Tuning a nanobody against a fern inhibitor I9 domain

The target is the Inhibitor I9 domain-containing protein from Ceratopteris richardii.

Target sequence: MVEEAKVYIVYMERQERASPETLESSHLQILTSLLGSEEAAMAALLYSYKTTVNGFSAKLTSAQAEELRGKPGVLQVTESQTFQLQGETATTKPNVM

Starting nanobody, numbered sequentially rather than by an antibody scheme: QVQLQESGGGLVQPGGSLRLSCIASGRDSDLDATGWFRQVPGKERTFVSGINFILEEMYYVNSVKGRFTISRDRAKNTVYLQMNSLKPEDTAVYYCAAQDIHKGKEYWGQGTQVTVSS

Folding the sequences together gives this model.
């Protein structure tokens, strides 16, 4: 039986002096450790939260989400059945603000 | 669209107090977290304090612990930063930032100047 991936929101400890780039890199690092490769991590990652909240959203199985709950620096892992990036109904070009 | 408006900045003497406000308005202004950042000219914007509404947690950088208090008035959709025992090194433009976690959106205000000087 293949376990279905769902969207999870992962809340992590807020680092005092970490830059947005450092936070974003740490999200990929924890996912890489969880999923076994950076390629798998990039495919699973949906969004990195790097201002007030440190954390990310990702497509994970429930077993993977449970494994994350035990990792240092992870505060909470919550399934989001309502997650939707704003503007997902139309293709947008990359534009970093 | 969510709009953030800061207010409450100003000129104050060392040891004084100010209270900053960040009011969120517009459609879909149900935000999941709000925080304060500050910026001195020529340097990058740095985190000061934040509140995660989902986990109900408050965060403070060490340089402001015991002096600054973040709080929320949900009915007014406003987050406050009470700044006590102000020091010259607190001089900066203060920005609020808010996050809508479930839509992957982040919003910034325009900033309010805080100047601590004799």
């Amino acid at each position: 039986m293949v376990e279905e991936a769902k969207v999870y929101i992962v809340y992590m400890e807020r680092q005092e002096r970490a830059s947005p780039e450092t936070l974003e890199s740490s999200h990929l690092q924890i996912l890489t450790s969880l999923l076994g490769s950076e390629e798998a991590a990039m495919a699973a990652l949906l969004y990195s939260y790097k201002t007030t909240v440190n954390g990310f959203s990702a497509k994970l199985t429930s077993a993977q989400a449970e494994e994350l709950r035990g990792k240092p620096g992870v505060l909470q892992v919550t399934e989001s059945q309502t997650f939707q990036l704003q503007g997902e109904t139309a293709t947008t070009k990359p534009n970093v603000m | 669209q969510v709009q953030l408006q800061e207010s409450g900045g100003g000129l104050v003497q060392p040891g004084g107090s100010l209270r900053l406000s960040c009011i969120a308005s517009g459609r879909d202004s149900d935000l999941d977290a709000t925080g304060w950042f500050r910026q001195v000219p020529g340097k990058e914007r740095t985190f000061v304090s934040g509140i995660n509404f989902i986990l109900e947690e408050m965060y403070y950088v060490n340089s402001v612990k015991g002096r600054f208090t973040i709080s929320r008035d949900r009915a007014k959709n406003t987050v406050y930063l009470q700044m006590n025992s102000l020091k010259p090194e607190d001089t900066a433009v203060y920005y609020c930032a808010a996050q809508d976690i479930h839509k992957g959106k982040e919003y910034w205000g325009q900033g309010t100047q805080v100047t601590v000087s004799s």

Every structure here is computed, and every verdict on binding is a prediction drawn from a modeled interface, not a measurement.

Q: Is the nanobody with p.Asn52Ile predicted to improve on the starting design?

A: Yes, by a large margin. In the binder's CDR2 loop, Asn52 only grazes target Tyr11 and Val53, whereas isoleucine packs against both. A nonpolar side chain probably suits this aromatic and aliphatic patch better than a polar amide does. Binder Gln99 loses its contact with target Thr52, but the gain stands, and this becomes the working design.

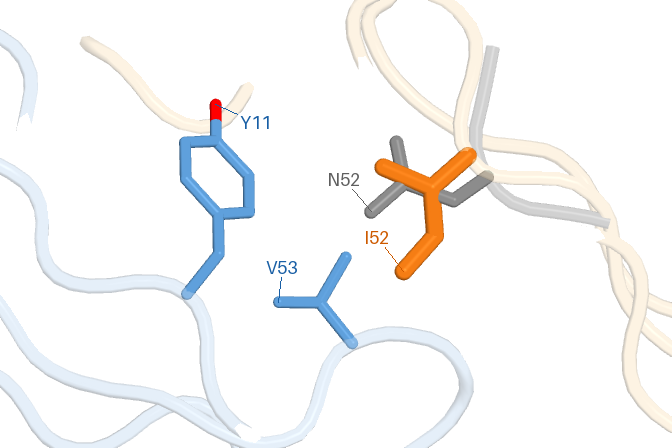
The p.Asn52Ile site, with the old side chain in gray, the new one in orange, and target Tyr11 and Val53 in blue. Dashes in these pictures mark polar contacts in a single prediction; some don't hold up in repeat predictions, and the text doesn't count them.

Q: Is p.Leu55Val a neutral substitution as far as predicted binding goes?

A: No, it is detrimental. Leu55, also in CDR2, rests against target Tyr11, Leu75 and Gln76, while valine reaches only Gln76. Both side chains are nonpolar, so the loss likely reflects valine's shorter reach and different shape. Leucine stays.

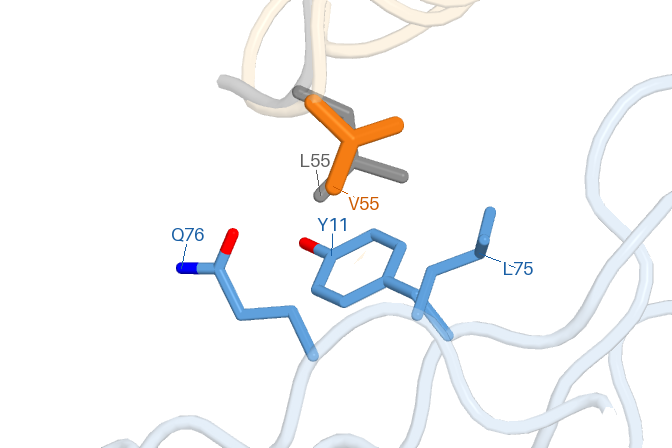
The p.Leu55Val substitution beside target Tyr11, Leu75 and Gln76.

Q: Which word fits the predicted binding of the p.Lys103Leu design, stronger or weaker?

A: Weaker. Lys103 in the binder's CDR3 loop lies against target Gln86, and their backbones share a hydrogen bond. Leucine keeps neither interaction and merely brushes target Leu85 and Gly87. A side chain can influence where its own backbone sits, which may be what happens here. Lysine is retained.

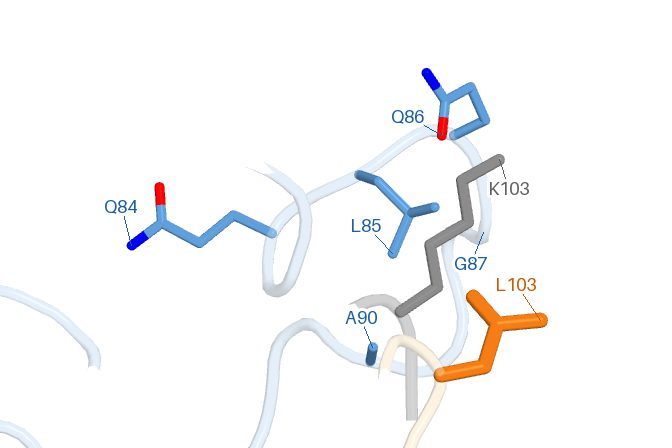
The p.Lys103Leu substitution with target Gln84, Leu85, Gln86 and Gly87.

Q: Which label does the prediction give p.Ile101Phe: beneficial, detrimental or neutral?

A: Detrimental, and strongly so. Ile101 in CDR3 nestles among target Ile9, Tyr49 and Val53, and its backbone hydrogen-bonds to Tyr49. With phenylalanine, the binder cannot be placed reliably on the target, so there are no new contacts to interpret. The rigid ring may fit poorly in a space that suits isoleucine, and the substitution is dropped.

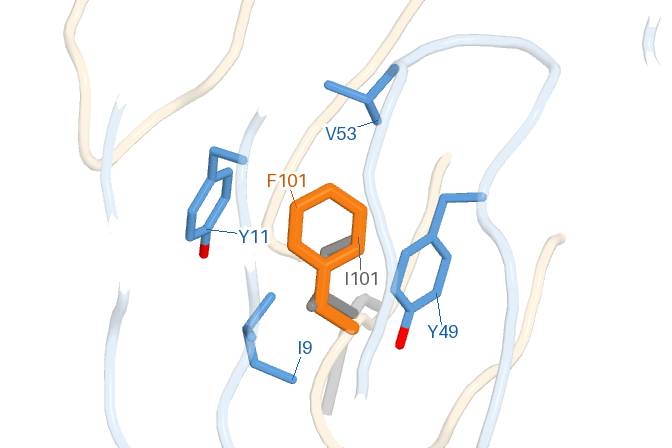
The p.Ile101Phe substitution with target Ile9, Tyr11, Tyr49 and Val53.

Q: Is the p.Tyr107Asp design expected to be an improvement on the working design?

A: No, it is a step backward. Neither tyrosine nor aspartate holds a consistent contact with the target at this CDR3 position, although binder Gln99 loses its hydrogen bond to target Thr51. The effect seems indirect, perhaps because the aromatic ring helps support the loop. Tyr107 remains.

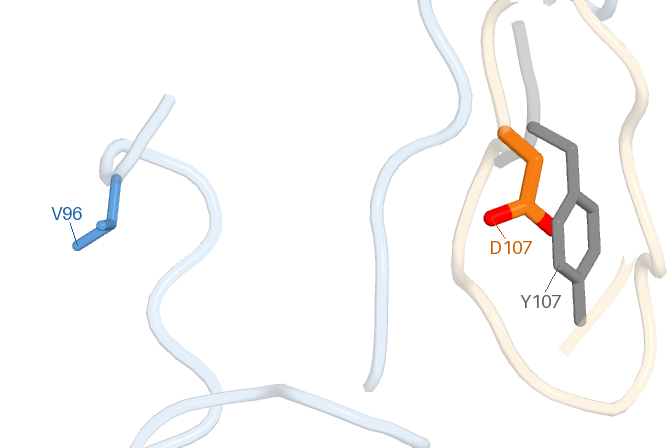
The p.Tyr107Asp substitution, shown with target Val96.

Q: Does p.Tyr107Val leave predicted binding unchanged?

A: No, it is highly detrimental. Valine also makes no lasting contact, yet the binder shifts on the target. Binder Gln99 gives up its hydrogen bonds to target Thr51 and the Val53 backbone, and trades packing against Val53 for target Tyr49. Since a charged and a nonpolar replacement both do harm, a supporting role for tyrosine is plausible, and it is kept.

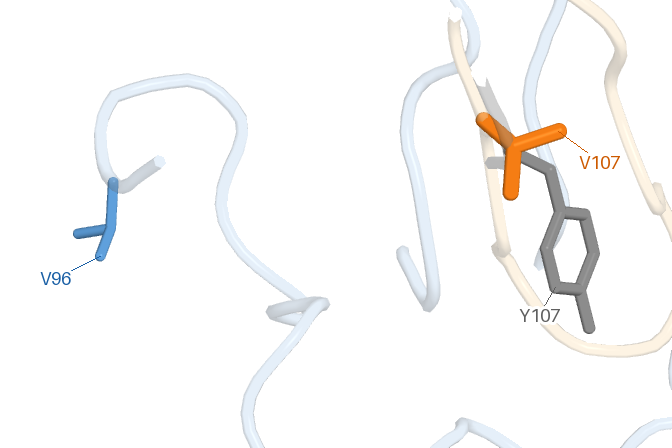
The p.Tyr107Val substitution, shown with target Val96.

Q: Is modeled binding stronger or weaker with p.Ile52Val?

A: Neither; it is about equal. Valine meets target Tyr11 and Val53 just as isoleucine does. Both are nonpolar and branch at the beta carbon, next to the backbone, so isoleucine's extra carbon appears to add little. The working design keeps Ile52.

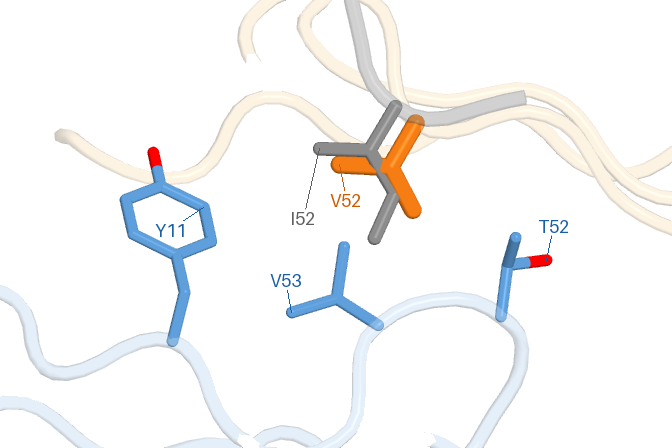
The p.Ile52Val substitution beside target Tyr11, Thr52 and Val53.

Q: Is p.His102Tyr predicted to be beneficial, detrimental or neutral?

A: Detrimental. His102 in CDR3 touches and hydrogen-bonds to target Ser80, while its backbone pairs with that of target Gln84. Tyrosine keeps the backbone pairing and the Ser80 packing, and adds contact with target Ile9, but loses the hydrogen bond to Ser80. That loss need not be the cause, since the longer ring may simply sit less comfortably here. Histidine stays.

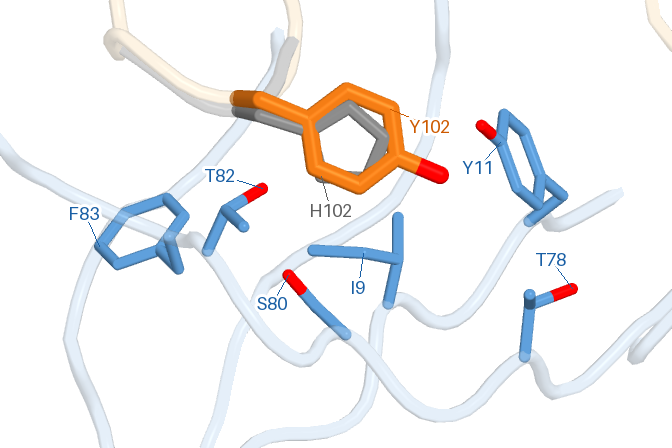
The p.His102Tyr substitution among target residues including Ile9, Ser80, Thr82 and Phe83.

Q: Does the prediction put the p.Gly104Ser design ahead of the working design?

A: No, the two are roughly equal. Gly104 in CDR3 only skims target Tyr47 and Leu85. Serine packs against both and against target Phe83, and hydrogen-bonds to the backbone of target Gln84. The cost of burying a hydroxyl among largely nonpolar groups may cancel what these contacts offer. Serine is not carried forward.

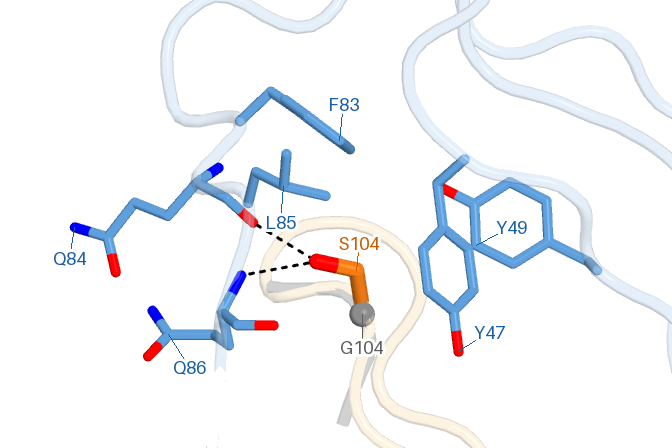
The p.Gly104Ser substitution with target Tyr47, Phe83, Gln84 and Leu85.

Q: Is p.Leu55Phe neutral for computed binding?

A: No, it is detrimental. Phenylalanine preserves leucine's contacts with target Tyr11 and Gln76 but misses Leu75. Binder Ile54 also comes away from target Tyr11, and binder Asn62 stops packing against target Glu16. A flat ring may match this surface less well than leucine's branched tip, so leucine is kept.

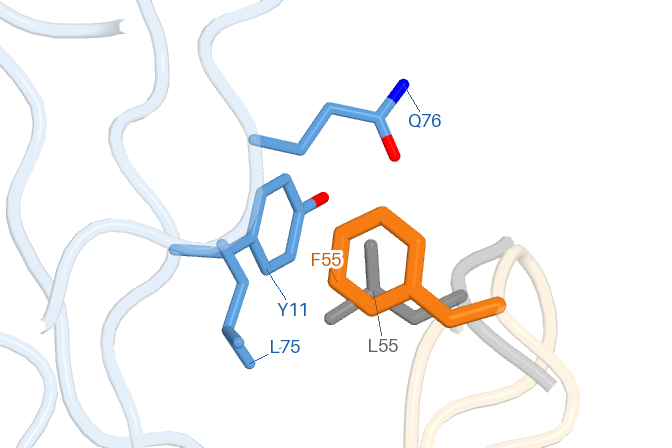
The p.Leu55Phe substitution beside target Tyr11, Leu75 and Gln76.

Q: Stronger or weaker: what is the binding prediction for p.Leu55Trp?

A: Weaker. Tryptophan lies against target Tyr11 and Gln76, and despite its size it lacks leucine's contact with Leu75. Smaller and larger nonpolar side chains have now both fallen short, which suggests that shape counts for more than bulk. Leu55 stays in the binder.

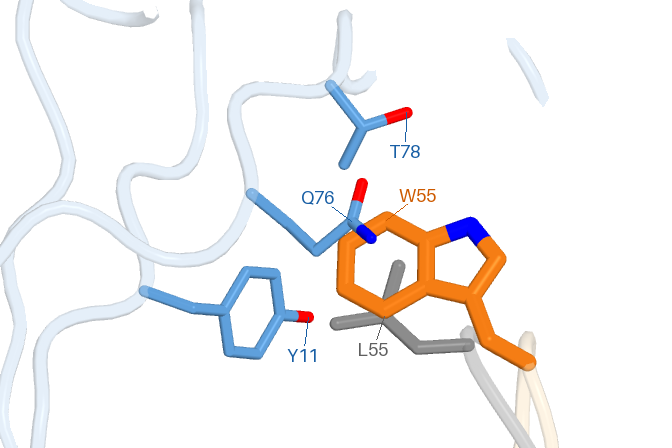
The p.Leu55Trp substitution with target Tyr11, Gln76 and Thr78, the old binder overlaid on the new pose.

Q: Which describes the modeled effect of p.Lys105Tyr: beneficial, detrimental or neutral?

A: Detrimental. At this CDR3 position, lysine and tyrosine both lean on target Gln86. The visible change is in the binder's framework, where Asn62 loses its hydrogen bonding and packing with target Glu16. The local contacts do not explain the result, and the substitution is set aside.

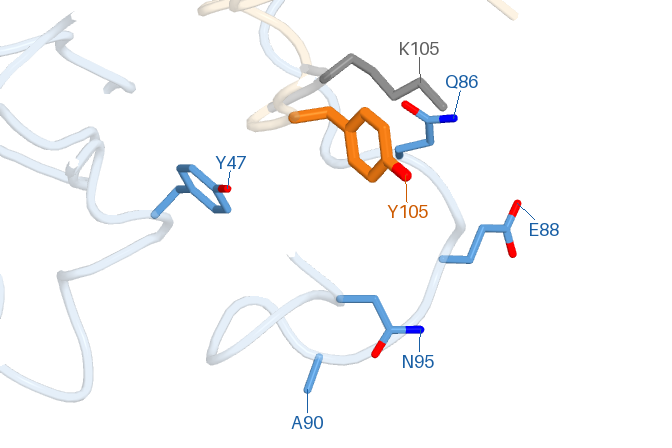
The p.Lys105Tyr substitution with target Tyr47, Gln86, Glu88 and Asn95.

Q: Is the p.Ile101Thr design predicted to improve on the working design?

A: No, it is a large step backward. Threonine keeps contact with target Ile9 but loses Tyr49 and Val53, and the binder changes position. Binder Gln99 moves against target Tyr49 and loses its hydrogen bond to the Val53 backbone, while binder Asn62 loses contacts with target Glu16. Threonine branches like isoleucine but is smaller and polar, so this site appears to need a closely fitting hydrocarbon. Ile101 is retained.

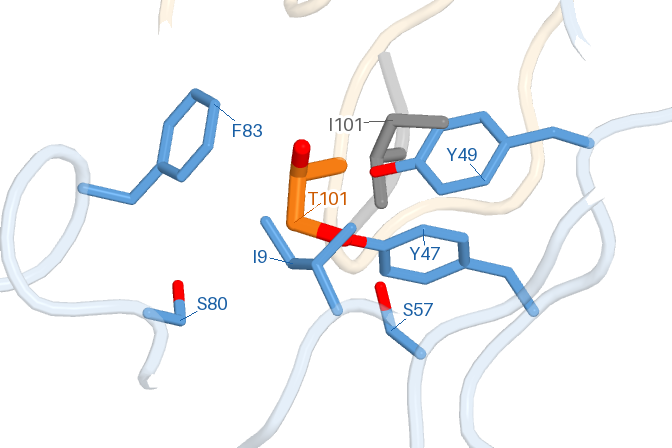
The p.Ile101Thr substitution with target Ile9, Tyr47, Tyr49 and Phe83, the old binder overlaid on the new pose.

Q: As far as predicted binding goes, is p.Gly104Pro neutral?

A: No, it is beneficial. Where glycine hardly meets the target, proline packs against its Tyr47, Tyr49, Phe83 and Leu85, although binder Lys105 lets go of target Gln86. Unlike serine, proline offers this largely aromatic patch a nonpolar ring, and it also restricts the backbone. Either property could account for the gain. Pro104 joins Ile52 in the working design.

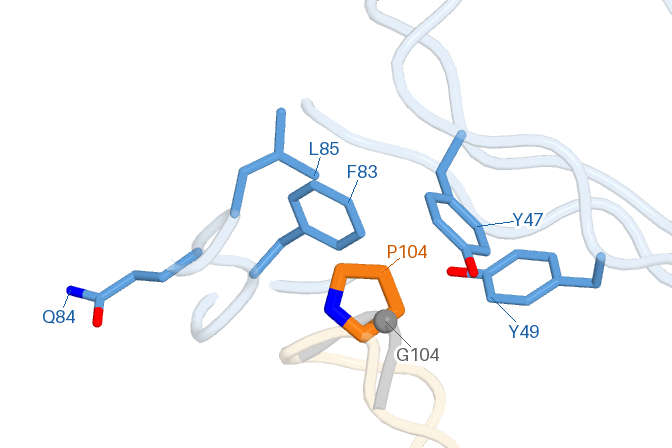
The p.Gly104Pro substitution among target Tyr47, Tyr49, Phe83 and Leu85.

Q: Is binding expected to be stronger or weaker with p.Lys105Gln?

A: Stronger. With proline next door, binder Lys105 has no stable contact with the target, and glutamine only brushes target Gln86. Binder Tyr59 and Asn62 stop packing against target Arg14 and Glu16, respectively, so the contacts do not account for the improvement. Removing a positive charge may help, though tyrosine removed it too and fared worse in the earlier background. Gln105 is carried forward.

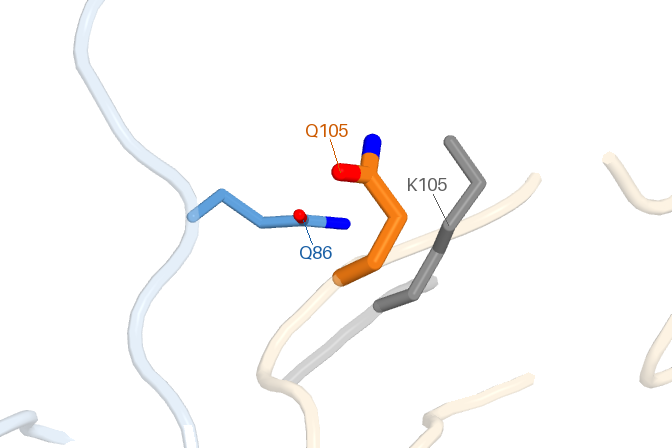
The p.Lys105Gln substitution beside target Gln86.

Q: With Pro104 and Gln105 now in the binder, is p.Leu55Phe predicted to be beneficial, detrimental or neutral?

A: Detrimental. This time leucine and phenylalanine touch the same target residues, Tyr11 and Gln76, and binder Tyr59 regains target Arg14. Losing target Leu75 therefore cannot be the whole explanation for phenylalanine's showing. The preference probably rests on a finer difference in fit, and leucine stays.

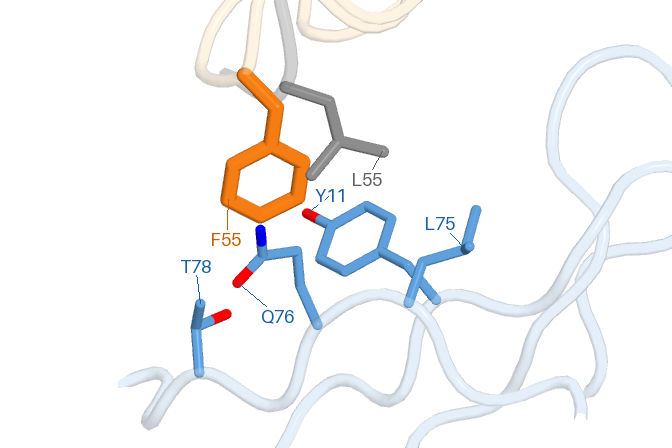
The p.Leu55Phe substitution with target Tyr11, Leu75, Gln76 and Thr78.

Q: Is the p.Ile52Leu design computed to be an improvement on the working design?

A: No, it is a major step backward. Leucine holds on to target Tyr11 but loses Val53. Binder Pro104 also parts from target Tyr49, while binder Tyr59 picks up target Arg14. Leucine has the same atoms as isoleucine but branches farther from the backbone. Since valine was tolerated, beta branching seems to be what lets this position reach both partners. Ile52 remains.

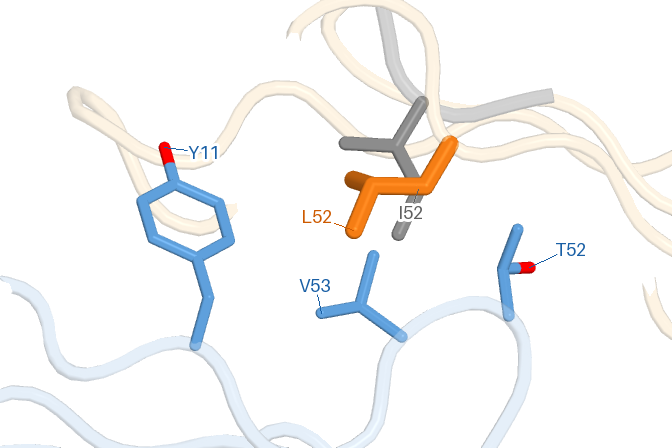
The p.Ile52Leu substitution beside target Tyr11, Thr52 and Val53.

Q: Is p.His102Ile a neutral substitution for modeled binding?

A: Yes, it is neutral. Isoleucine gives up the packing and hydrogen bond with target Ser80, settles against target Thr82 and Phe83, and keeps the backbone pairing with Gln84. Binder Tyr59 and Asn62 regain target Arg14 and Glu16, and the backbone of binder Lys103 hydrogen-bonds to target Gln86, but binder Pro104 loses target Tyr49 and Leu85. Gains and losses appear to balance, so the Ser80 bond looks replaceable. The working design keeps histidine.

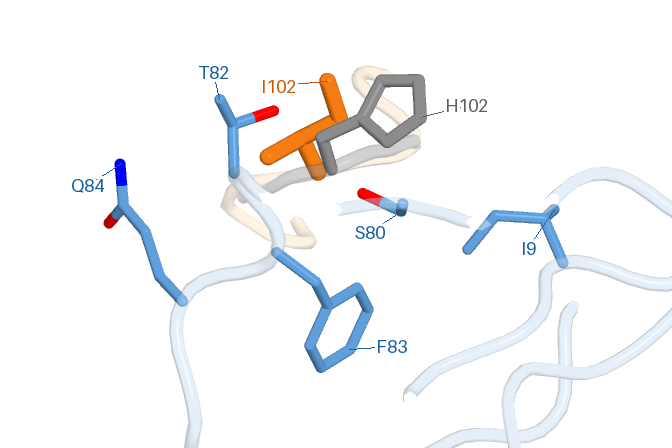
The p.His102Ile substitution with target Ser80, Thr82, Phe83 and Gln84.

The best design overall carries p.Asn52Ile, p.Gly104Pro and p.Lys105Gln. It is predicted to bind far better than the starting nanobody, and its interface is modeled with confidence.

Final sequence: QVQLQESGGGLVQPGGSLRLSCIASGRDSDLDATGWFRQVPGKERTFVSGIIFILEEMYYVNSVKGRFTISRDRAKNTVYLQMNSLKPEDTAVYYCAAQDIHKPQEYWGQGTQVTVSS

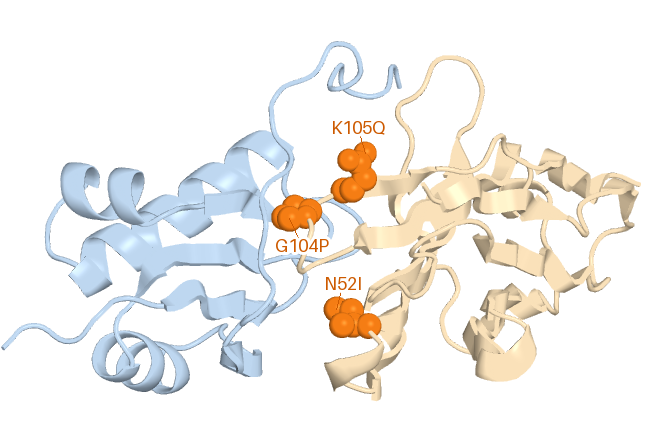
The whole final complex, with the target in pale blue, the binder in pale orange, and side chains that differ from the start as orange spheres.

For this target, the predictions favor nonpolar side chains of closely matched shape in CDR2 and CDR3. Binder position 52 does best with a beta-branched residue, isoleucine or valine, against target Tyr11 and Val53. Position 55 favors leucine against target Tyr11 and Gln76, and position 101 favors isoleucine among target Ile9, Tyr49 and Val53. Proline at 104 covers the target patch of Tyr47, Tyr49, Phe83 and Leu85.

Around that core, the predictions accept histidine or isoleucine at binder position 102, both of which pair with the backbone of target Gln84. They favor keeping binder Lys103 and Tyr107, even though the tyrosine makes no regular contact, and they prefer glutamine to lysine at 105 once Pro104 is present.

The substitutions to avoid, according to the same predictions, are leucine at 52 or 103, valine or the large rings of phenylalanine and tryptophan at 55, phenylalanine or threonine at 101, tyrosine at 102 or 105, and aspartate or valine at 107. Extra bulk or extra contacts alone do not reliably improve modeled binding, which seems to depend more on how well each side chain fits its patch.